Interviewer: The target is a sortase from Kordiimonadales, possibly one domain of it: MKRWLYGAAAGALALVALVEGGRAGLIAAKAFAAPVLIEAAFERSAETGKPEKPWPWADATPRWHLTAPAVGLDRFVLEGATMRALAFGPVHQRMGAAHLVFGHRDTHFAALGRLIEGDRIVTAEPGGHTREWRVERHWVANEDALYVPGGGDEAGLLLVTCFPFDAITAGGKGRYLVWAVPK

The starting minibinder is: QPPSISIEEFVERAKVAIRVVERRLRRELGDDDSEAARRKRRTALTTLLTGAALMKAPEPNPEVDAAIAALLN

Backbone model:
């Protein structure tokens, strides 16, 4: 049974490649594969002990497995020289002692708005080192300037929605922010 | 010109990605053994390997296609 199903899958793969001629099939296949390849790179990084790219020309590697159990947040966070990786997942940046993680509201960070003070956030590195954070504050910022509690001098985790935050959420023109401190 | 990897390295990376998809599907579908669930698993694997192949080599490559077929068997 399963061998002929895989033979049919090979035929379907060839058909998808033909149909895609560079169009919707190609976009859909890459969009489906990207988050899986990112998680796979996180697993390979744990196995090799070094940052692994999710695909050969990627300019980012997975840095964290980010979870918040109370709201079902479960994302792999990318690290890279630029914010271009935001097209594929949340992106980490440092500001002094603070860790900033940016993500799109409707995809990466849809659950962010449900976090409240006291909720637990976990960050795990490839290889298993974990840290726990407790949500201390959440707010909406309507300004372009990013406020980081303590100006980056205090250890903490700031989760930030960056775009698109506005059109479907009623009246929301700002970023939603969550500040968590080491537990 | 994008960096490339060997067919052997592609296959090894694909095996890890397949494990990831299978784990995600097990979480979503559990022990559902219906025809719809089996079709969903097959479609997910086919779509994954298509996307991965496109990320390795933008134009069609018979050796990559053959490697994908072998992984599906």
């Amino acid at each position: 049974m399963k061998r002929w199903l895989y033979g049919a899958a090979a035929g379907a793969l060839a058909l998808v490649a033909l149909v895609e001629g560079g169009r919707a099939g190609l976009i859909a296949a890459k969009a489906f594969a990207a988050p899986v390849l990112i998680e796979a790179a996180f697993e390979r990084s744990a196995e090799t002990g070094k940052p692994e790219k999710p695909w050969p020309w990627a300019d980012a590697t997975p840095r964290w497995h980010l979870t918040a159990p109370a709201v079902g947040l479960d994302r792999f966070v990318l690290e890279g020289a630029t914010m271009r990786a935001l097209a594929f997942g949340p992106v980490h940046q440092r500001m002094g002692a603070a860790h900033l993680v940016f993500g799109h509201r409707d995809t990466h960070f849809a659950a962010l708005g449900r976090l409240i003070e006291g909720d637990r956030i976990v960050t795990a590195e490839p290889g298993g080192h974990t840290r726990e954070w407790r949500v201390e504050r959440h707010w909406v910022a309507n300004e372009d300037a990013l406020y980081v509690p303590g100006g980056g001098d205090e250890a903490g985790l700031l989760l930030v929605t960056c775009f698109p935050f506005d059109a479907i959420t009623a009246g929301g023109k700002g970023r939603y922010l969550v500040w968590a401190v080491p537990k | 010109q994008p960096p490339s990897i060997s067919i052997e390295e592609f296959v090894e990376r694909a095996k890890v990605a397949i494990r990831v998809v299978e784990r995600r599907l097990r979480r979503e579908l559990g022990d559902d053994d219906s025809e719809a669930a089996r079709r969903k698993r097959r479609t997910a694997l086919t779509t994954l390997l298509t996307g991965a192949a496109l990320m390795k080599a933008p134009e069609p490559n018979p050796e990559v296609d053959a490697a994908i077929a072998a992984l599906l068997n």

Designer: All structures and binding outcomes here are computed predictions, with no measurements behind them.

Interviewer: What happens with Arg13Ala and Thr50Val in the binder?

Designer: The mutant scores level with the starting sequence, which remains the parent. Alanine removes a positive charge near the target's Arg44 while still touching it, and valine meets the target's Ala29 as threonine does. Relieving charge repulsion sounds useful, but this pair shows no net benefit.

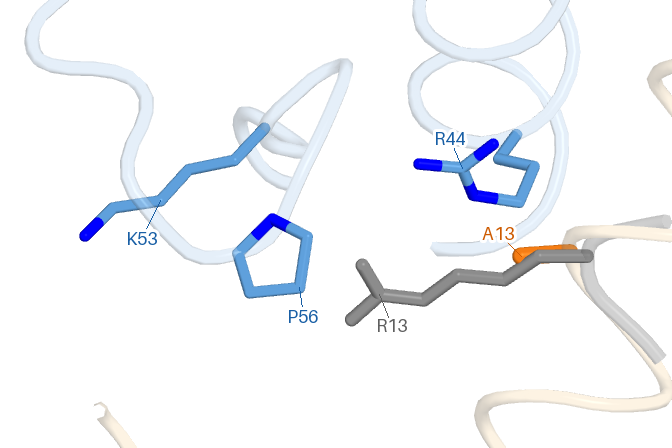
Arg13Ala near the target's Arg44, Lys53 and Pro56, with the old side chain gray, the new one orange and target residues blue. These views use one predicted model apiece and draw its polar contacts as dashes; the text follows the consensus of the predictions, so the two can differ.

Interviewer: And Arg13His with Leu54Tyr?

Designer: That is a predicted gain, and the mutant becomes the parent sequence. Histidine, usually uncharged, rests against the target's Arg44 without arginine's repulsion. Tyr54 keeps leucine's contact with the target's Leu26 but loses Lys30. The charge relief may help, though neither substitution is isolated.

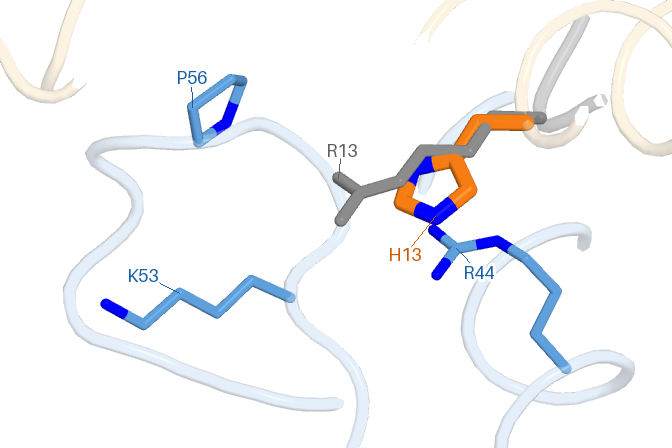
Arg13His beside the target's Arg44, Lys53 and Pro56.

Interviewer: What about Arg23Glu and Glu63His?

Designer: Predicted affinity falls sharply, so both are discarded. The binder's Arg23 forms salt bridges with the target's Glu39 and Glu43, whereas glutamate makes no steady contact and is probably repelled. Position 63 has little target contact either way. The binder also shifts, and its His13 and Arg24 lose their packing on the target.

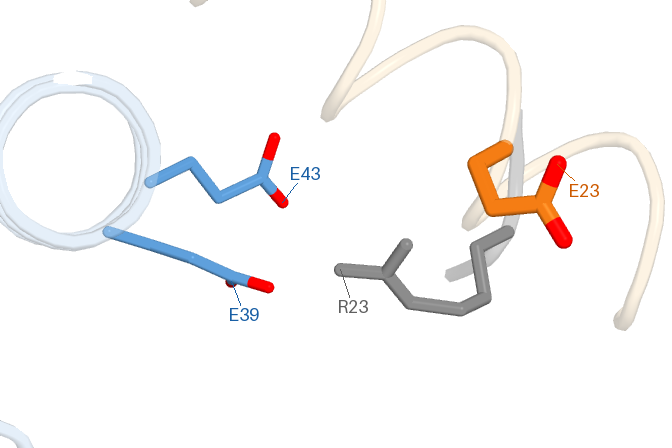
Arg23Glu with the target's Glu39 and Glu43.

Interviewer: How do Tyr54Gly and Leu71Met fare?

Designer: They score far below the parent sequence, which stays. In the parent, Tyr54 lies against the target's Leu26, and Leu71, in binder helix 3, against its Phe102, Leu146 and Arg175. The mutant cannot be placed reliably on the target. Glycine removes a side chain and may loosen helix 2, but methionine could share the blame.

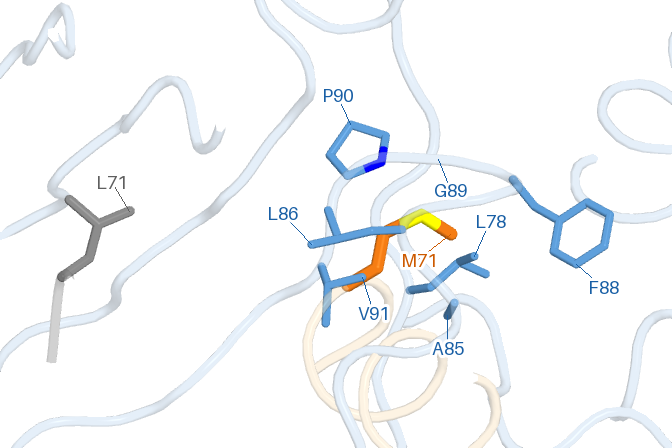
Leu71Met laid onto the parent's pose, with the target's Leu78, Ala85, Leu86, Phe88, Gly89, Pro90 and Val91.

Interviewer: What does Lys56Ala do?

Designer: It is predicted to improve binding and is carried forward. The binder's lysine only grazes the target's Lys30, Trp55, Trp57 and Phe88, while alanine settles against its Pro56. As the pose shifts, binder Met55 gains contact with the target's Leu37 and Trp57 and gives up Ala34. A small nonpolar side chain plausibly suits this largely hydrophobic patch better than a long charged one.

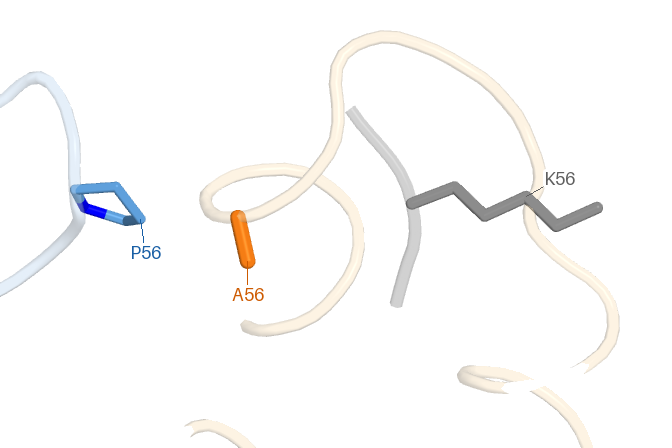
Lys56Ala at the target's Pro56, with the old binder laid onto the new pose.

Interviewer: And Ala17Val?

Designer: This is a large predicted loss, and alanine stays. Both residues just brush the target's Val36, Leu37 and Ala40. With valine, however, binder Val21 loses the target's Val36, and binder Thr47 loses its Ala29 and Phe32. The branched side chain may be too bulky here, or less comfortable in helix 1.

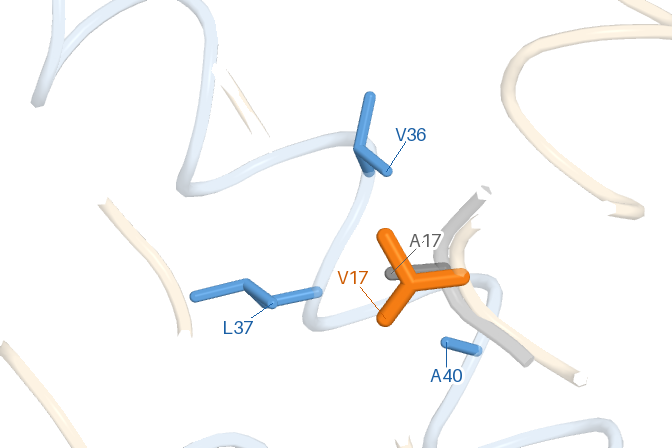
Ala17Val facing the target's Val36, Leu37 and Ala40.

Interviewer: What comes of Arg19Leu with Met55Tyr?

Designer: Predicted affinity is about unchanged, and neither is kept. Leucine gives up Arg19's salt bridges to the target's Glu43 and Glu47. Tyrosine retains methionine's contacts, adding the target's Ala34 and a hydrogen bond to its Lys30 backbone, while binder Ala56 loses the target's Pro56. These effects may cancel, or each may be small.

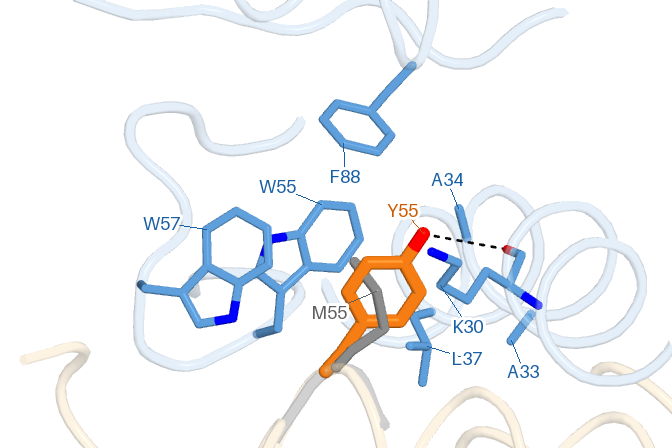
Met55Tyr among the target's Lys30, Ala33, Ala34, Leu37, Trp55, Trp57 and Phe88.

Interviewer: How about Pro3Gly?

Designer: It ties with the parent sequence by the score, so proline remains. In the binder's opening loop, the proline ring leans on the target's Pro56 and Trp57, which glycine hardly reaches. That packing seems to contribute little.

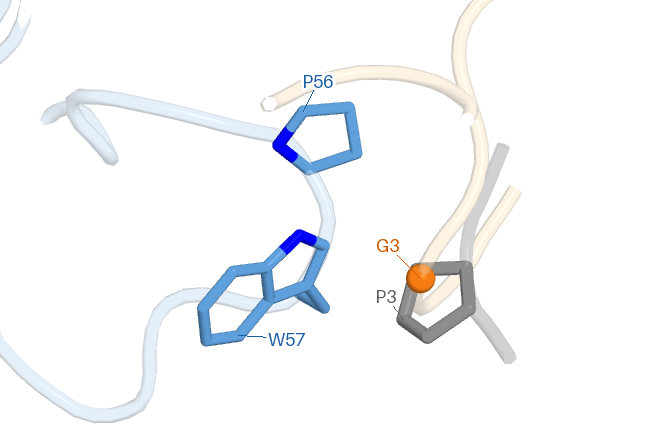
Pro3Gly beside the target's Pro56 and Trp57.

Interviewer: And Arg19Lys together with Leu48Ile?

Designer: The mutant is inferior by the score and is set aside. Lysine keeps the charge but not the salt bridges to the target's Glu43 and Glu47. Isoleucine touches the target's Phe32, Ala33 and Val36, just as leucine does. Since the Arg19Leu mutant loses those bridges without a net penalty, isoleucine's shape may matter, although Met55Tyr could be compensating in that case.

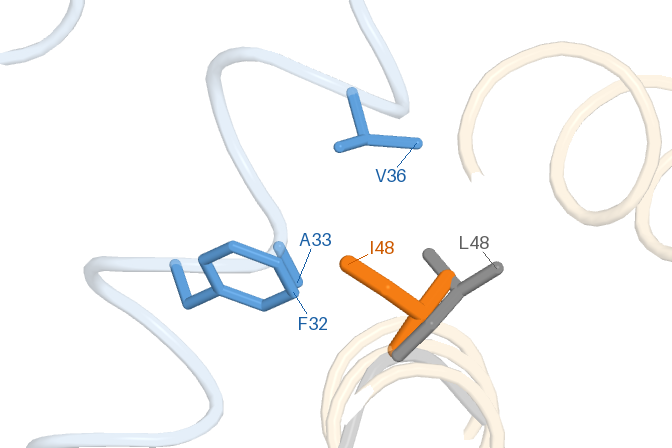
Leu48Ile at the target's Phe32, Ala33 and Val36, with the old binder laid onto the new pose.

Interviewer: What do Pro3Val and Arg23Trp give?

Designer: They are predicted to impair binding severely, and the parent sequence stands. No dependable pose emerges to compare with Pro3's packing on the target's Pro56 and Trp57. Tryptophan cannot replace Arg23's salt bridges to the target's Glu39 and Glu43. Because position 3 tolerates glycine, losing the arginine is the likelier cause.

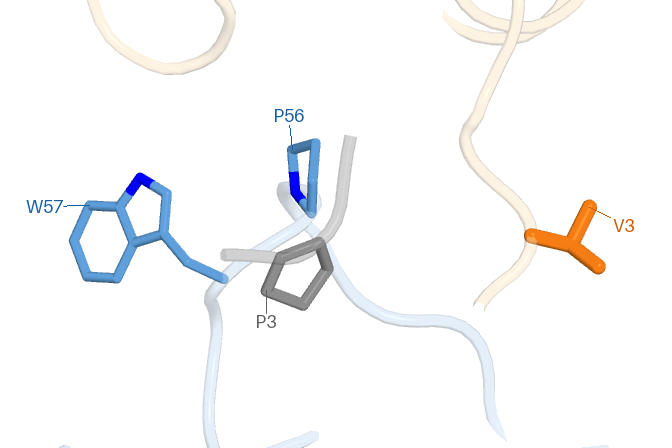
Pro3Val laid onto the parent's pose, near the target's Pro56 and Trp57.

Interviewer: What about Val16Pro and Val64Asp?

Designer: Predicted affinity falls steeply, and both are dropped. Proline still touches the target's Ala40 and Arg44, but lacks the backbone hydrogen a helix needs and may distort helix 1. Asp64 meets the target's Ile27, where valine has no steady partner. The binder moves, its Pro3 and Ile5 leaving the target's Pro56 and its Ile7 and Phe10 landing near the target's N-terminus.

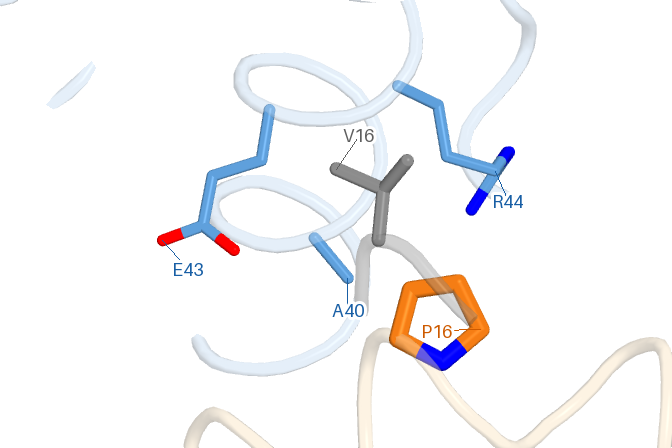
Val16Pro with the target's Ala40, Glu43 and Arg44.

Interviewer: And Ala52Val?

Designer: It scores well below the parent sequence, so alanine is retained. Either side chain contacts the target's Leu37, but with valine the pose shifts: binder Pro3 loses the target's Trp57, and binder Ala56 loses its Pro56. The two extra methyl groups probably crowd a close fit.

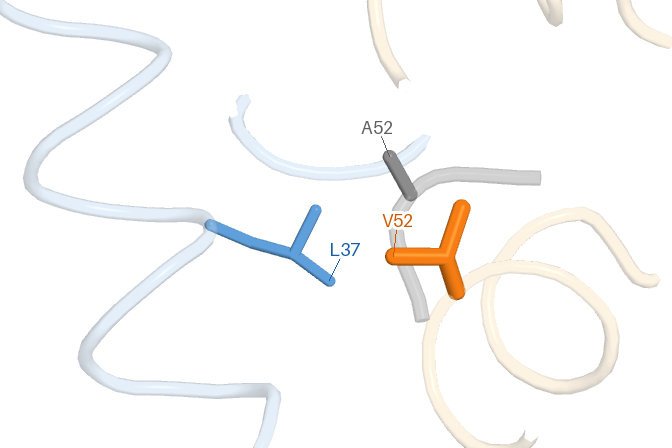
Ala52Val against the target's Leu37.

Interviewer: How does Tyr54Leu with Ala57Phe turn out?

Designer: This mutant is superior by the score and becomes the parent sequence. In the preceding parent, Tyr54 touches only the target's Lys30, while the restored leucine reaches both Leu26 and Lys30. Binder position 57, in a loop, has no steady target contact as alanine or phenylalanine. Leucine's fit is the visible difference, but an indirect effect of phenylalanine remains possible.

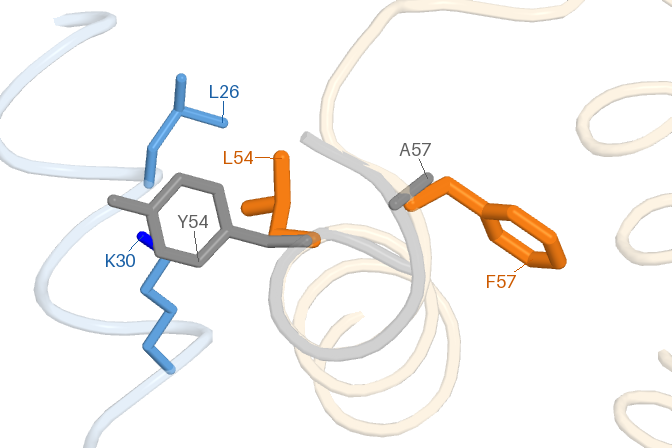
Tyr54Leu and Ala57Phe, with the target's Leu26 and Lys30.

Interviewer: What happens with His13Trp and Leu54Trp?

Designer: The result is a heavy predicted loss, and neither is adopted. In the parent, His13 packs against and hydrogen-bonds to the target's Arg44, while Leu54 spans its Leu26 and Lys30. The mutant's placement is too uncertain to read contacts from. Either tryptophan may be too large.

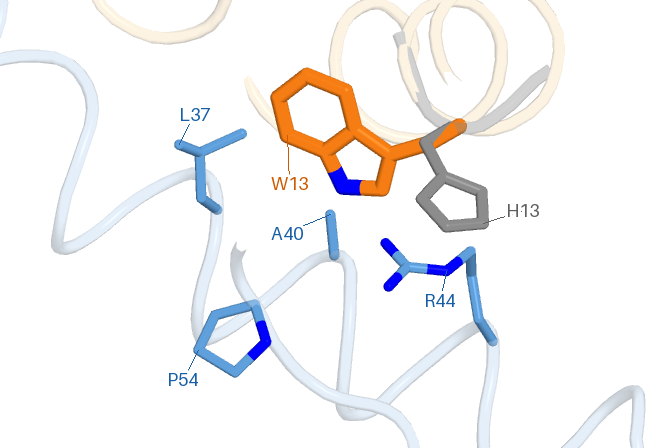
His13Trp laid onto the parent's pose, near the target's Leu37, Ala40, Arg44 and Pro54.

Interviewer: And Ala44Lys with Ala52Val?

Designer: The pair is far inferior by the score and is not kept. Lysine lies against the target's Phe32, which alanine only skims, and Val52 still meets its Leu37. Binder Pro2, Met55 and Ala56 gain contacts, but Pro3, His13 and Arg24 lose packing. Ala52Val alone gives a large predicted loss, so it may suffice to explain this one.

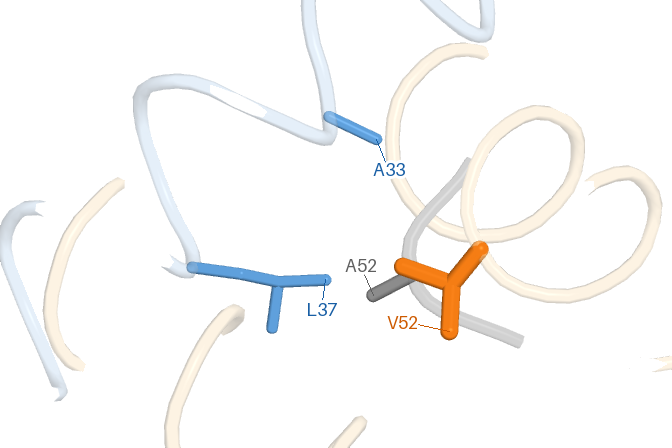
Ala52Val beside the target's Ala33 and Leu37.

Interviewer: Which design comes out best overall?

Designer: The one carrying Arg13His, Lys56Ala and Ala57Phe, with position 54 back at leucine. It scores far above the start, and its interface is predicted with confidence: QPPSISIEEFVEHAKVAIRVVERRLRRELGDDDSEAARRKRRTALTTLLTGAALMAFPEPNPEVDAAIAALLN

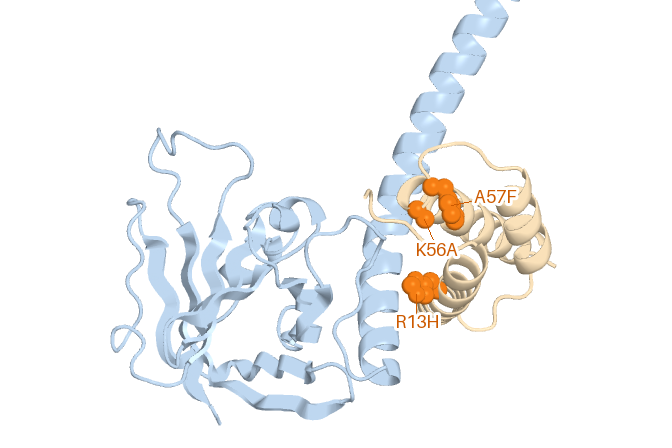
The final complex, with the target pale blue, the binder pale orange and side chains that differ from the start as orange spheres.

Interviewer: What does this target want from a binder?

Designer: The predictions favor nonpolar packing along the target's helical stretch from Leu26 to Ala40, supplied by the binder's Val16, Val20, Val21, Thr47, Leu48, Thr50, Ala52 and Leu54. Binder Met55 and a small residue at 56 extend that surface onto the target's Trp55, Pro56 and Trp57 loop.

The target's Glu39, Glu43 and Glu47 pair with binder arginines 19, 23 and 24. Arg23 looks more important than Arg19, though neither is changed alone. Opposite the target's Arg44, the best design has histidine.

The clearest things to avoid are lysine at binder position 56 and valine in place of alanine at 17 or 52. On the weaker evidence of paired substitutions, the predictions also disfavor glutamate or tryptophan at 23, proline at 16, glycine at 54, and tryptophans at 13 and 54.